An arginine on a strand of the target, a fibronectin type-III domain-containing protein from Amniota, is the landmark of this site, offering a positive charge between an acidic loop and a proline-rich one. The binder is an antibody Fv. Every structure and outcome here is computed, with binding judged from modelled interfaces and never measured.

Target sequence: MSGANSKSLAFTGVLLSCLETILSANTAPDIPVIDQAYSKLSNSITVEWRAVPGATNYMLTAQDGDSFVETIVKSSPGTVTGLKPATLYRITVRSINSGGKSQPSPFRKVKTGGLSKSYVKFCMLL

Starting antibody: VH: QVQLVQSGAEVKKPGASVKVSCKASGYTFTDSVINWVRQAPGQGLEWIGWINPKNGNTKYNEKFKGRVTMTRDTSISTAYMELSRLRSDDTAVYYCATRAKVGSSSGYYWGQGTLVTVSS VL: DIQMTQSPSSLSASVGDRVTITCKASQNYQGYYAWFQQKPGKAPKALIYSDNKLQSGVPSRFSGSGSGTDFTLTISSLQPEDFATYYCQQNFEGTWTFGQGTKLEIK

The predicted pose of the binder on its target:
Amino acid sequence: MSGANSKSLAFTGVLLSCLETILSANTAPDIPVIDQAYSKLSNSITVEWRAVPGATNYMLTAQDGDSFVETIVKSSPGTVTGLKPATLYRITVRSINSGGKSQPSPFRKVKTGGLSKSYVKFCMLL
Amino acid sequence: QVQLVQSGAEVKKPGASVKVSCKASGYTFTDSVINWVRQAPGQGLEWIGWINPKNGNTKYNEKFKGRVTMTRDTSISTAYMELSRLRSDDTAVYYCATRAKVGSSSGYYWGQGTLVTVSS
Amino acid sequence: DIQMTQSPSSLSASVGDRVTITCKASQNYQGYYAWFQQKPGKAPKALIYSDNKLQSGVPSRFSGSGSGTDFTLTISSLQPEDFATYYCQQNFEGTWTFGQGTKLEIK
């Protein structure tokens, strides 16, 4: 008799887990806060933030006026690529779940690196 | 100097399509997003969407999704906006605009506008 | 959805007056703000970009200020050529949102 109830209890546990997931997903996650943002290369910015409870994804946005790039990542840290060199960007992060996207984080200003004259010269000699 | 030159005025019937061109000069075409904005007679400015000339990526105002297509030809530095299934309330001046960098300064630049009239 | 509310919707002023136009965003997305001037039959012309930077070729009597959701265009001493309609704009993640405009008329 216990074996039949064992399957029923496991099924009930799965249903409860699904309900909790649905309920948590009805509300967008909290707004992230950027811990660090920096550029190691002329064409990218790396962003670090503390994980937001309930978020499944994050959207990183690097904006230079009308020019911008969005990248969706699963966790911190995240890197936005395809950026212009020697360019000042405003960086924001939004947390995402099935309930929606948070408002954007407070932005950070990050300037991408310039192209090294030595690097460019070396590449041309190859 | 930065210049955006648009195609001429168009008169269309309801249900037709219109394609407006925007030829850019005086800056690197692929470095800046091209925005499209319209203004109905006596009304304010309404954003339609943008195209990134570098990769062809687009973003459209939800109001126009399904009716607007933006394209570009980088070989002639020209952006295009096509609006289909025209209605009388699509009558407006259509502008292209960009934020471009010239030397060390940035700024906004607008095309001269293209009047599209939709009437029976 | 962001809404941008300009105040006032119209005003009358005299040459030499100090004029202030305000713009309020419904949400703080921390985008880039701009101000545009438009005369009848003409394309908009940028005055201020990136919140407070003066577009090249624009007279210094125009200035932009503000933070968060509240932004202001100031004309320190109104000139005859300044009678026009003024629009604020916010650019966030490529989406442009315009205020409804402020018509500035001669008194």

Numbering runs sequentially along each chain. Antibody residues are marked heavy-chain or light-chain, and unmarked residues belong to the target. Initially, the light chain's CDR-L1 meets Arg90 and the loop from Gln103 to Phe107, light-chain Asp51 forms a salt bridge with Arg90, and CDR-L3 lies around Gln63. The heavy chain touches Gly65, Asp66 and Phe68. Each round mutates the incumbent, the best design so far, and is compared with it.

What does light-chain Y32N do in CDR-L1? Predicted affinity is much lower. The tyrosine packs against Gln63, Gly65 and Arg90, and hydrogen-bonds to Arg90 and the Gln63 backbone. Asparagine probably cannot span that surface, and no reliable pose emerges.

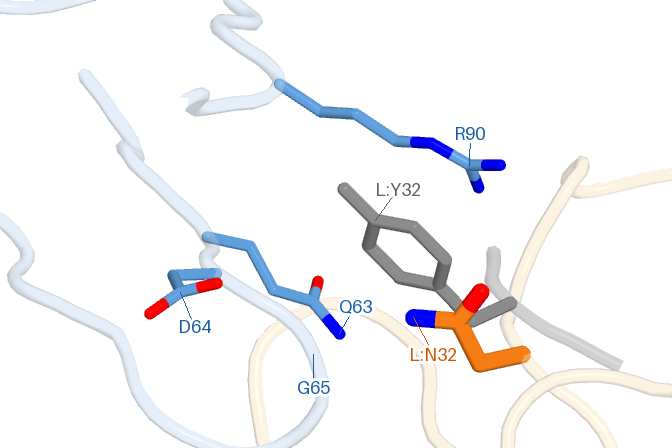
Light-chain Y32N near Gln63, Gly65 and Arg90, with the old side chain gray, the new one orange and target residues blue. Throughout, dashed lines are the polar contacts of just the one model drawn; some don't hold up in repeat predictions, and the text doesn't count them.

How do light-chain Q30L and Y32L fare together? The calculation strongly disfavors them. The glutamine lies against Pro106 and Phe107 and hydrogen-bonds to the backbone of Ser105 and Phe107. Leucine side chains cannot replace its hydrogen bonds or the tyrosine's, but the complex is too uncertain to interpret, and neither mutation can be blamed alone.

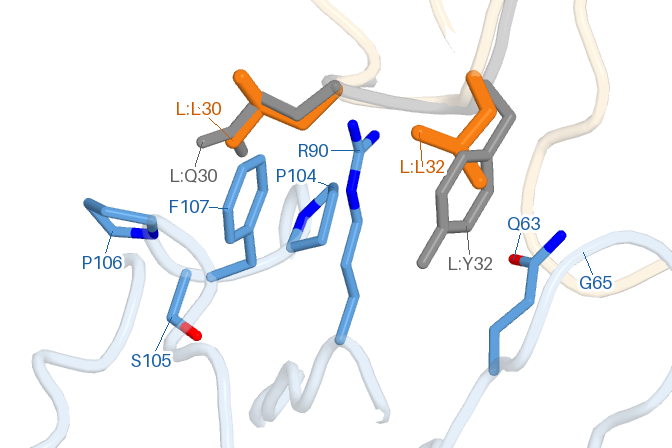
Light-chain Q30L and Y32L laid onto the earlier pose, near Gln63, Arg90 and Phe107.

What about heavy-chain R99Y, in CDR-H3? Predicted affinity is essentially unchanged. Packing shifts from Gly65 and Asp66 to Asp66 and Ser67, while light-chain Gln30 loses its backbone partners in the proline-rich loop. A positive charge here appears dispensable. The incumbent stays.

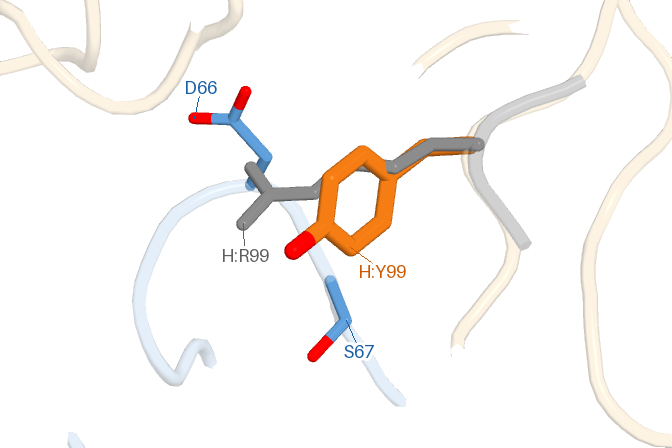
Heavy-chain R99Y beside Asp66 and Ser67, with the old binder laid onto the new pose.

How is light-chain Y32K received? It is predicted to impair binding severely, and yields no dependable pose. Lysine removes the ring that rests on Arg90 and may bring a repelling charge to it.

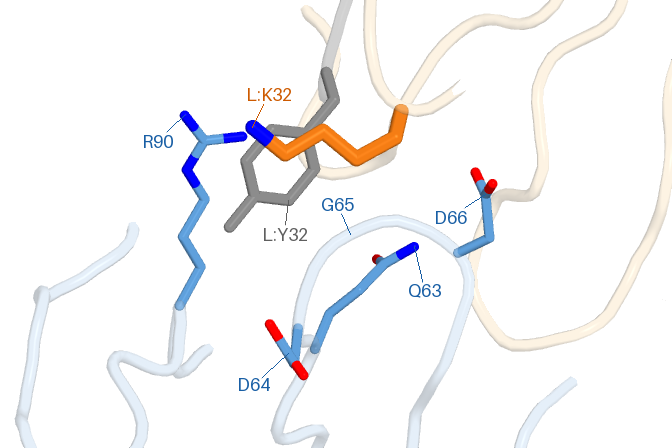
Light-chain Y32K near Gln63, Asp64, Asp66 and Arg90.

And the opposite charge, light-chain Y32E? The calculation rates it level with the incumbent, which remains. Glutamate keeps only the packing on Arg90. Light-chain Gln30 loses hydrogen bonds to Arg90 and Ser105, while heavy-chain Asn35 gains one to Asp66 and light-chain Asn91 to the Gly65 backbone. Attraction to Arg90 may offset the missing ring, although no salt bridge is seen.

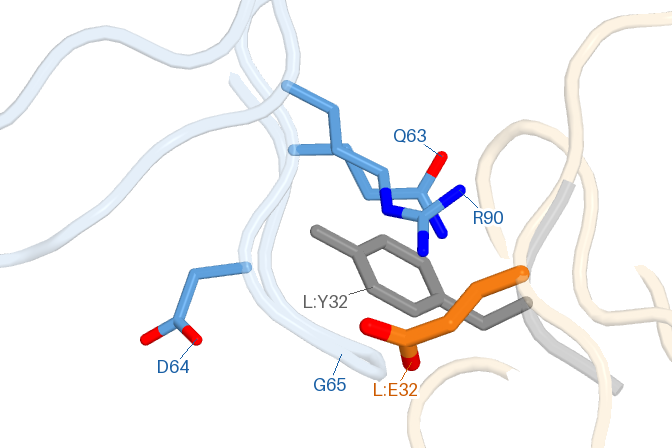
Light-chain Y32E near Gln63, Gly65 and Arg90.

What follows from light-chain Y29F, also in CDR-L1? Predicted binding holds steady, and the mutation is not kept. Phenylalanine packs on Gln103 and Pro104 just as tyrosine does, suggesting that the hydroxyl contributes little.

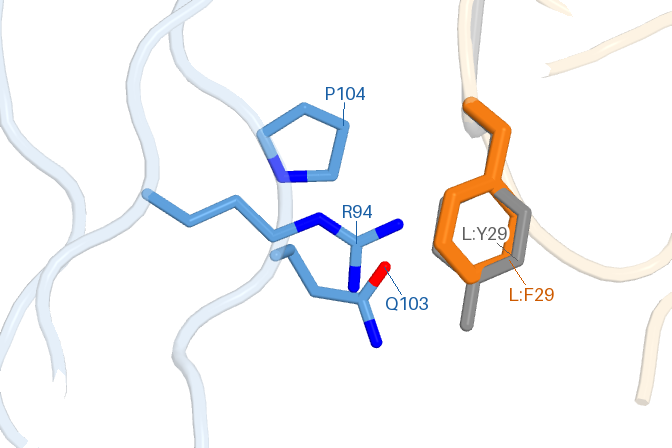
Light-chain Y29F beside Arg94, Gln103 and Pro104.

What happens with light-chain G31R? Predicted affinity falls sharply. The glycine hydrogen-bonds to Arg90 through its backbone, whereas the variant has no trustworthy pose. A bulky, positive side chain could crowd or repel Arg90, or alter the loop's shape.

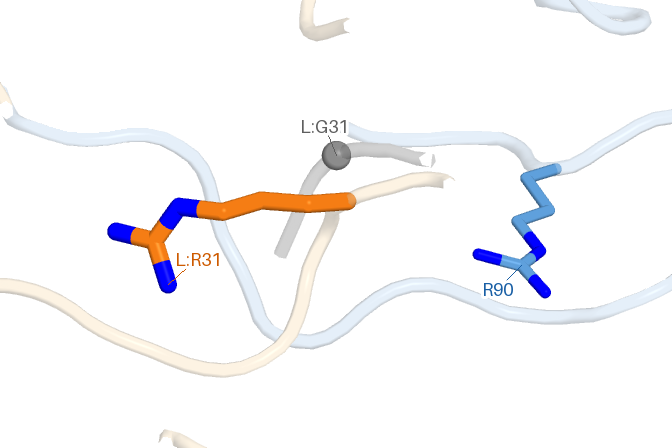
Light-chain G31R next to Arg90.

Does heavy-chain D31N, in CDR-H1, change anything? The calculation shows no real preference, so the incumbent stands. Aspartate only grazes Ser67 and Lys84, and asparagine makes no lasting contact, as befits a peripheral position. Light-chain Glu93 picks up packing on Phe68 without evident benefit.

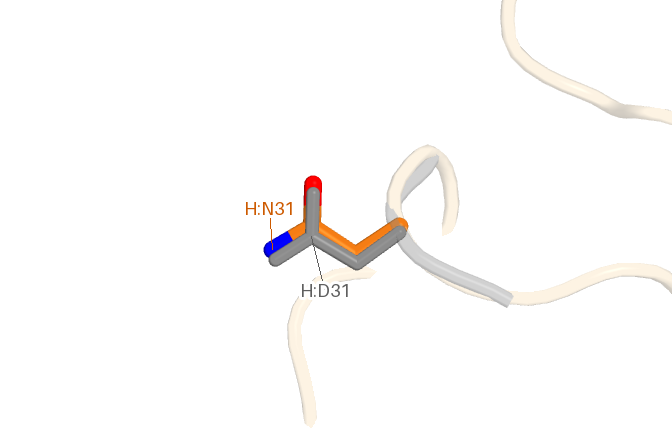
Heavy-chain D31N, with the old binder laid onto the new pose and no target residue near enough to draw.

Where does light-chain Y29R lead? To much lower predicted affinity, with no convincing complex. Since phenylalanine serves here as well as tyrosine, the likely loss is a ring against Gln103 and Pro104. Nearby Arg94 may also repel the new charge.

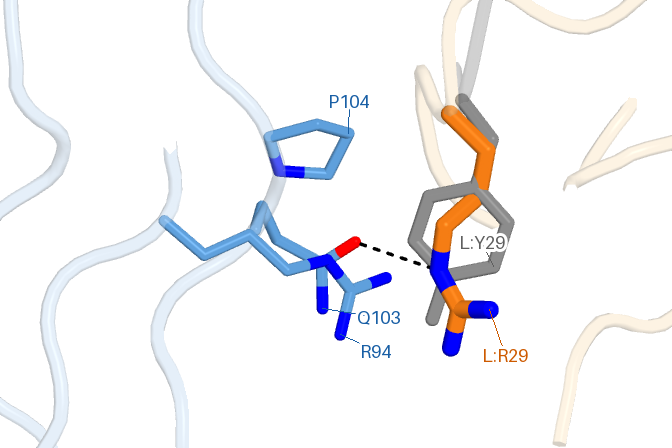
Light-chain Y29R beside Arg94, Gln103 and Pro104.

How does light-chain Q30D compare? It is heavily disfavored by the calculation, and its placement is uncertain. Aspartate is shorter than glutamine and cannot donate side-chain hydrogen bonds to the backbone at Ser105 and Phe107. Leucine shares that inability, so the amide may be what matters.

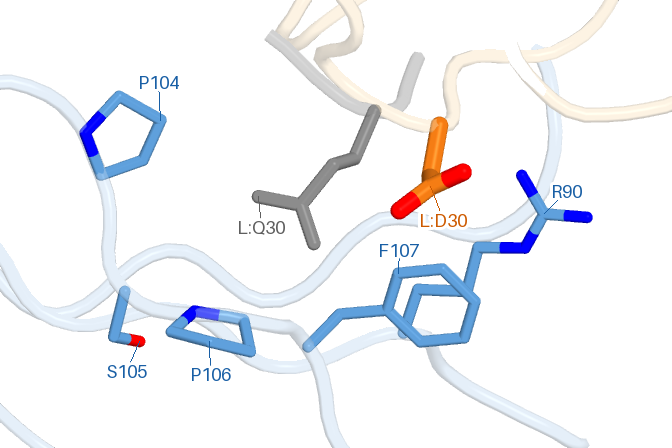
Light-chain Q30D near Arg90, Ser105, Pro106 and Phe107.

What comes of pairing light-chain Y32G with light-chain G94N, in CDR-L3? The pair is predicted to impair binding greatly, leaving no credible pose. The first strips away the ring against Arg90, and the second adds bulk where glycine skims Gln63 and Phe68. Their effects cannot be separated.

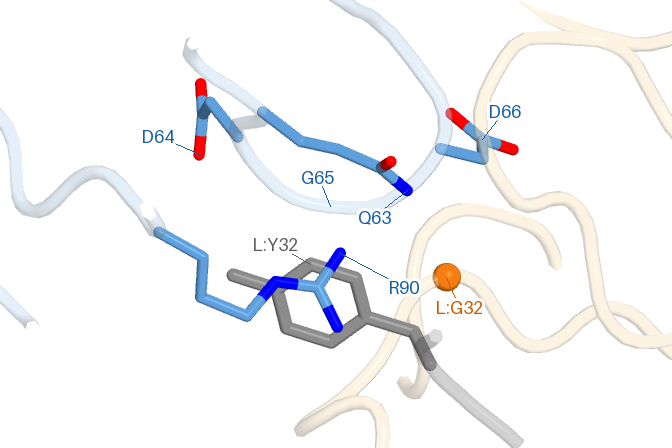
Light-chain Y32G near Gln63, Gly65, Asp66 and Arg90.

What is the effect of light-chain Y32S? Predicted affinity is far lower, and the pose is unresolved. Serine keeps a hydroxyl but presumably lacks the reach to use it as tyrosine does, and it offers Arg90 neither a ring nor a negative charge.

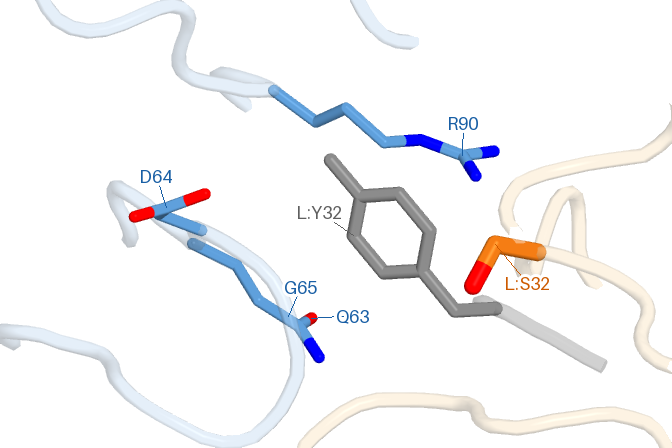
Light-chain Y32S near Gln63, Gly65 and Arg90.

How does the calculation treat heavy-chain R99W? It strongly disfavors the mutation and finds no reliable arrangement. Tyrosine is tolerated here, so tryptophan's broader ring may be too much for the space beside Gly65 and Asp66.

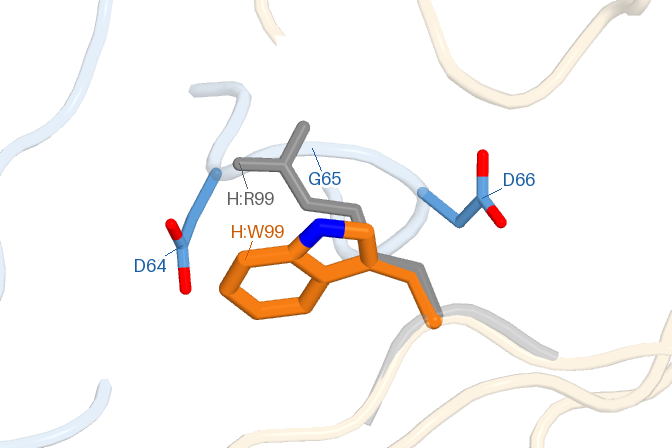
Heavy-chain R99W laid onto the earlier pose, near Asp64, Gly65 and Asp66.

What does heavy-chain V33Y do in CDR-H1? It is predicted to improve binding, and the variant becomes the incumbent. Valine brushes Asp66, and tyrosine brushes Phe68 as well. Light-chain Gln30 gains packing on Thr92 but loses hydrogen bonds to Arg90 and Ser105, and light-chain Tyr29 leaves Gln103. These contacts do not clearly explain the gain.

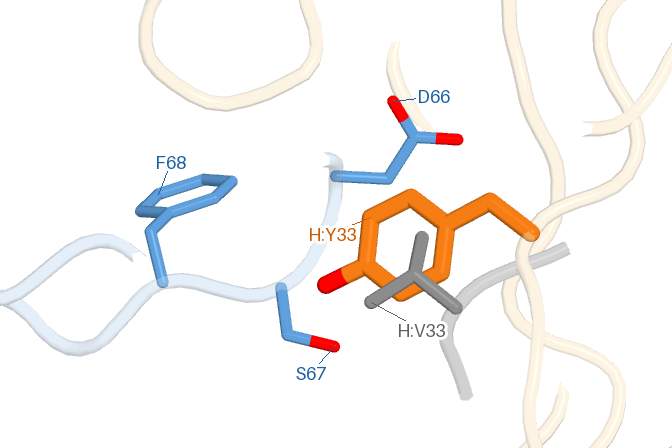
Heavy-chain V33Y near Asp66, Ser67 and Phe68.

On that background, what about heavy-chain R99K? Predicted affinity is lower, so arginine stays. Lysine keeps the packing on Asp66 but loses Gly65, and the CDR-L1 contacts shed in the previous round return. Charge alone evidently does not suffice. Losing Gly65 is no full explanation either, since tyrosine loses it without penalty.

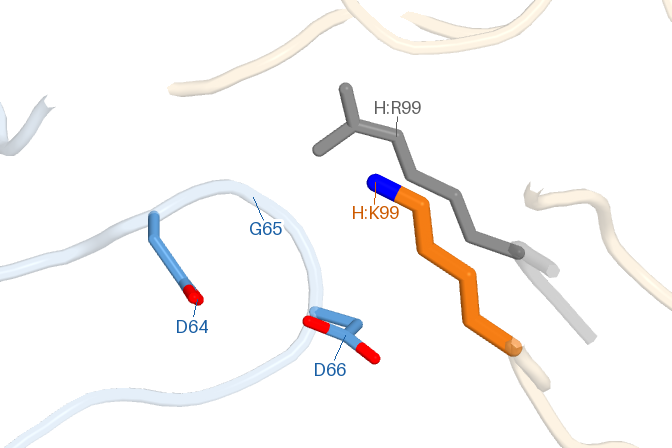
Heavy-chain R99K near Asp64, Gly65 and Asp66.

How does light-chain E93Q, in CDR-L3, turn out? The calculation favors it, and it is carried forward. Glutamate hydrogen-bonds to Thr61 and, through its backbone, Gln63, but sits close to the like-charged Glu70. Glutamine instead hydrogen-bonds to Glu70 and packs on Phe68. Turning repulsion into a hydrogen bond plausibly outweighs the losses, which include heavy-chain Trp50 on Phe68, light-chain Tyr29 on Pro104 and the backbone bond from light-chain Asn91 to Gln63.

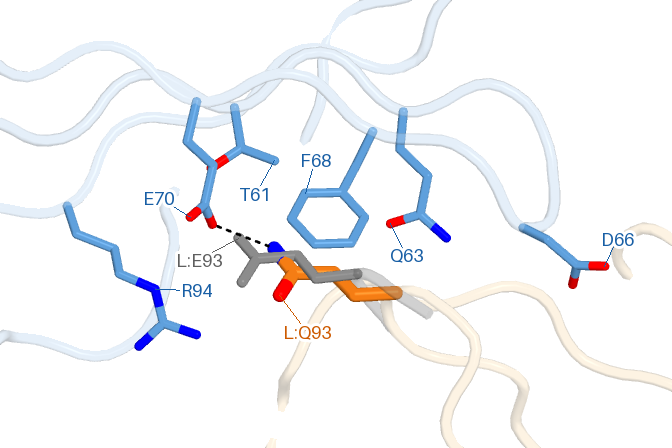
Light-chain E93Q among Thr61, Gln63, Phe68, Glu70 and Arg94.

What do heavy-chain N35H, in CDR-H1, and heavy-chain R99L do together? Predicted affinity is much higher, and both are kept. Histidine packs on and hydrogen-bonds to Asp66, where asparagine has no lasting contact. Leucine packs on Gly65, which arginine by now only grazes. Light-chain Tyr32 also gains packing on Asp64, light-chain Ser50 hydrogen-bonds to Arg90, and the backbone of light-chain Gly94 bonds to that of Asp66. The acidic loop seems to seat more snugly, though neither mutation can be credited alone.

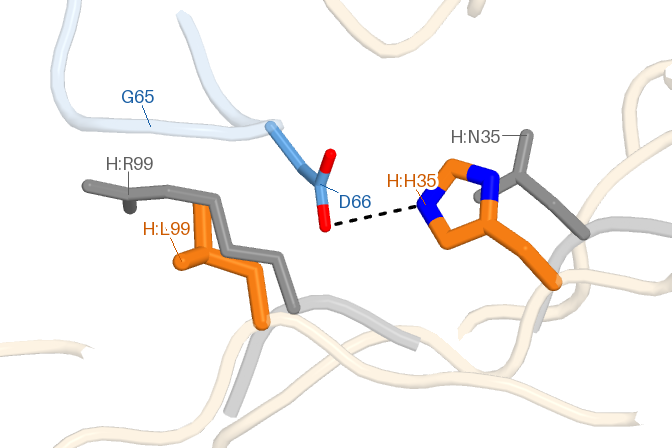
Heavy-chain N35H and R99L beside Gly65 and Asp66.

The best design overall carries heavy-chain V33Y, N35H and R99L with light-chain E93Q. Its modelled interface is confident, and its predicted affinity is far above that of the start.

Final antibody: VH: QVQLVQSGAEVKKPGASVKVSCKASGYTFTDSYIHWVRQAPGQGLEWIGWINPKNGNTKYNEKFKGRVTMTRDTSISTAYMELSRLRSDDTAVYYCATLAKVGSSSGYYWGQGTLVTVSS VL: DIQMTQSPSSLSASVGDRVTITCKASQNYQGYYAWFQQKPGKAPKALIYSDNKLQSGVPSRFSGSGSGTDFTLTISSLQPEDFATYYCQQNFQGTWTFGQGTKLEIK

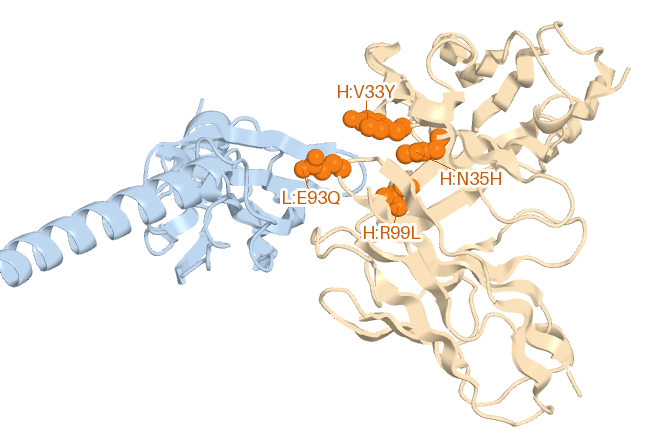
The whole final complex, with the target pale blue, the binder pale orange and side chains that differ from the start as orange spheres.

What, then, does this target want from a binder? Around Arg90, the predictions favor light-chain Gly31 and Tyr32, with glutamate a tolerated substitute for the tyrosine. Light-chain Ser50 and Asp51 add polar partners, though neither is varied. Along the proline-rich loop, they favor an aromatic ring at light-chain position 29 and glutamine at light-chain position 30. Beside Glu70, they prefer a neutral amide to an acid at light-chain position 93.

At the acidic loop, the favored arrangement surrounds Asp66 with packing from heavy-chain Tyr33 and hydrogen bonds from heavy-chain His35 and light-chain Asn91, Gly94 and Trp96. Heavy-chain Leu99, tested only alongside the histidine, covers Gly65, and heavy-chain Lys101 forms a salt bridge with Asp64.

The predictions argue against positive charges at light-chain positions 29, 31 and 32, small neutral residues at light-chain position 32, aspartate at light-chain position 30, and tryptophan or lysine at heavy-chain position 99.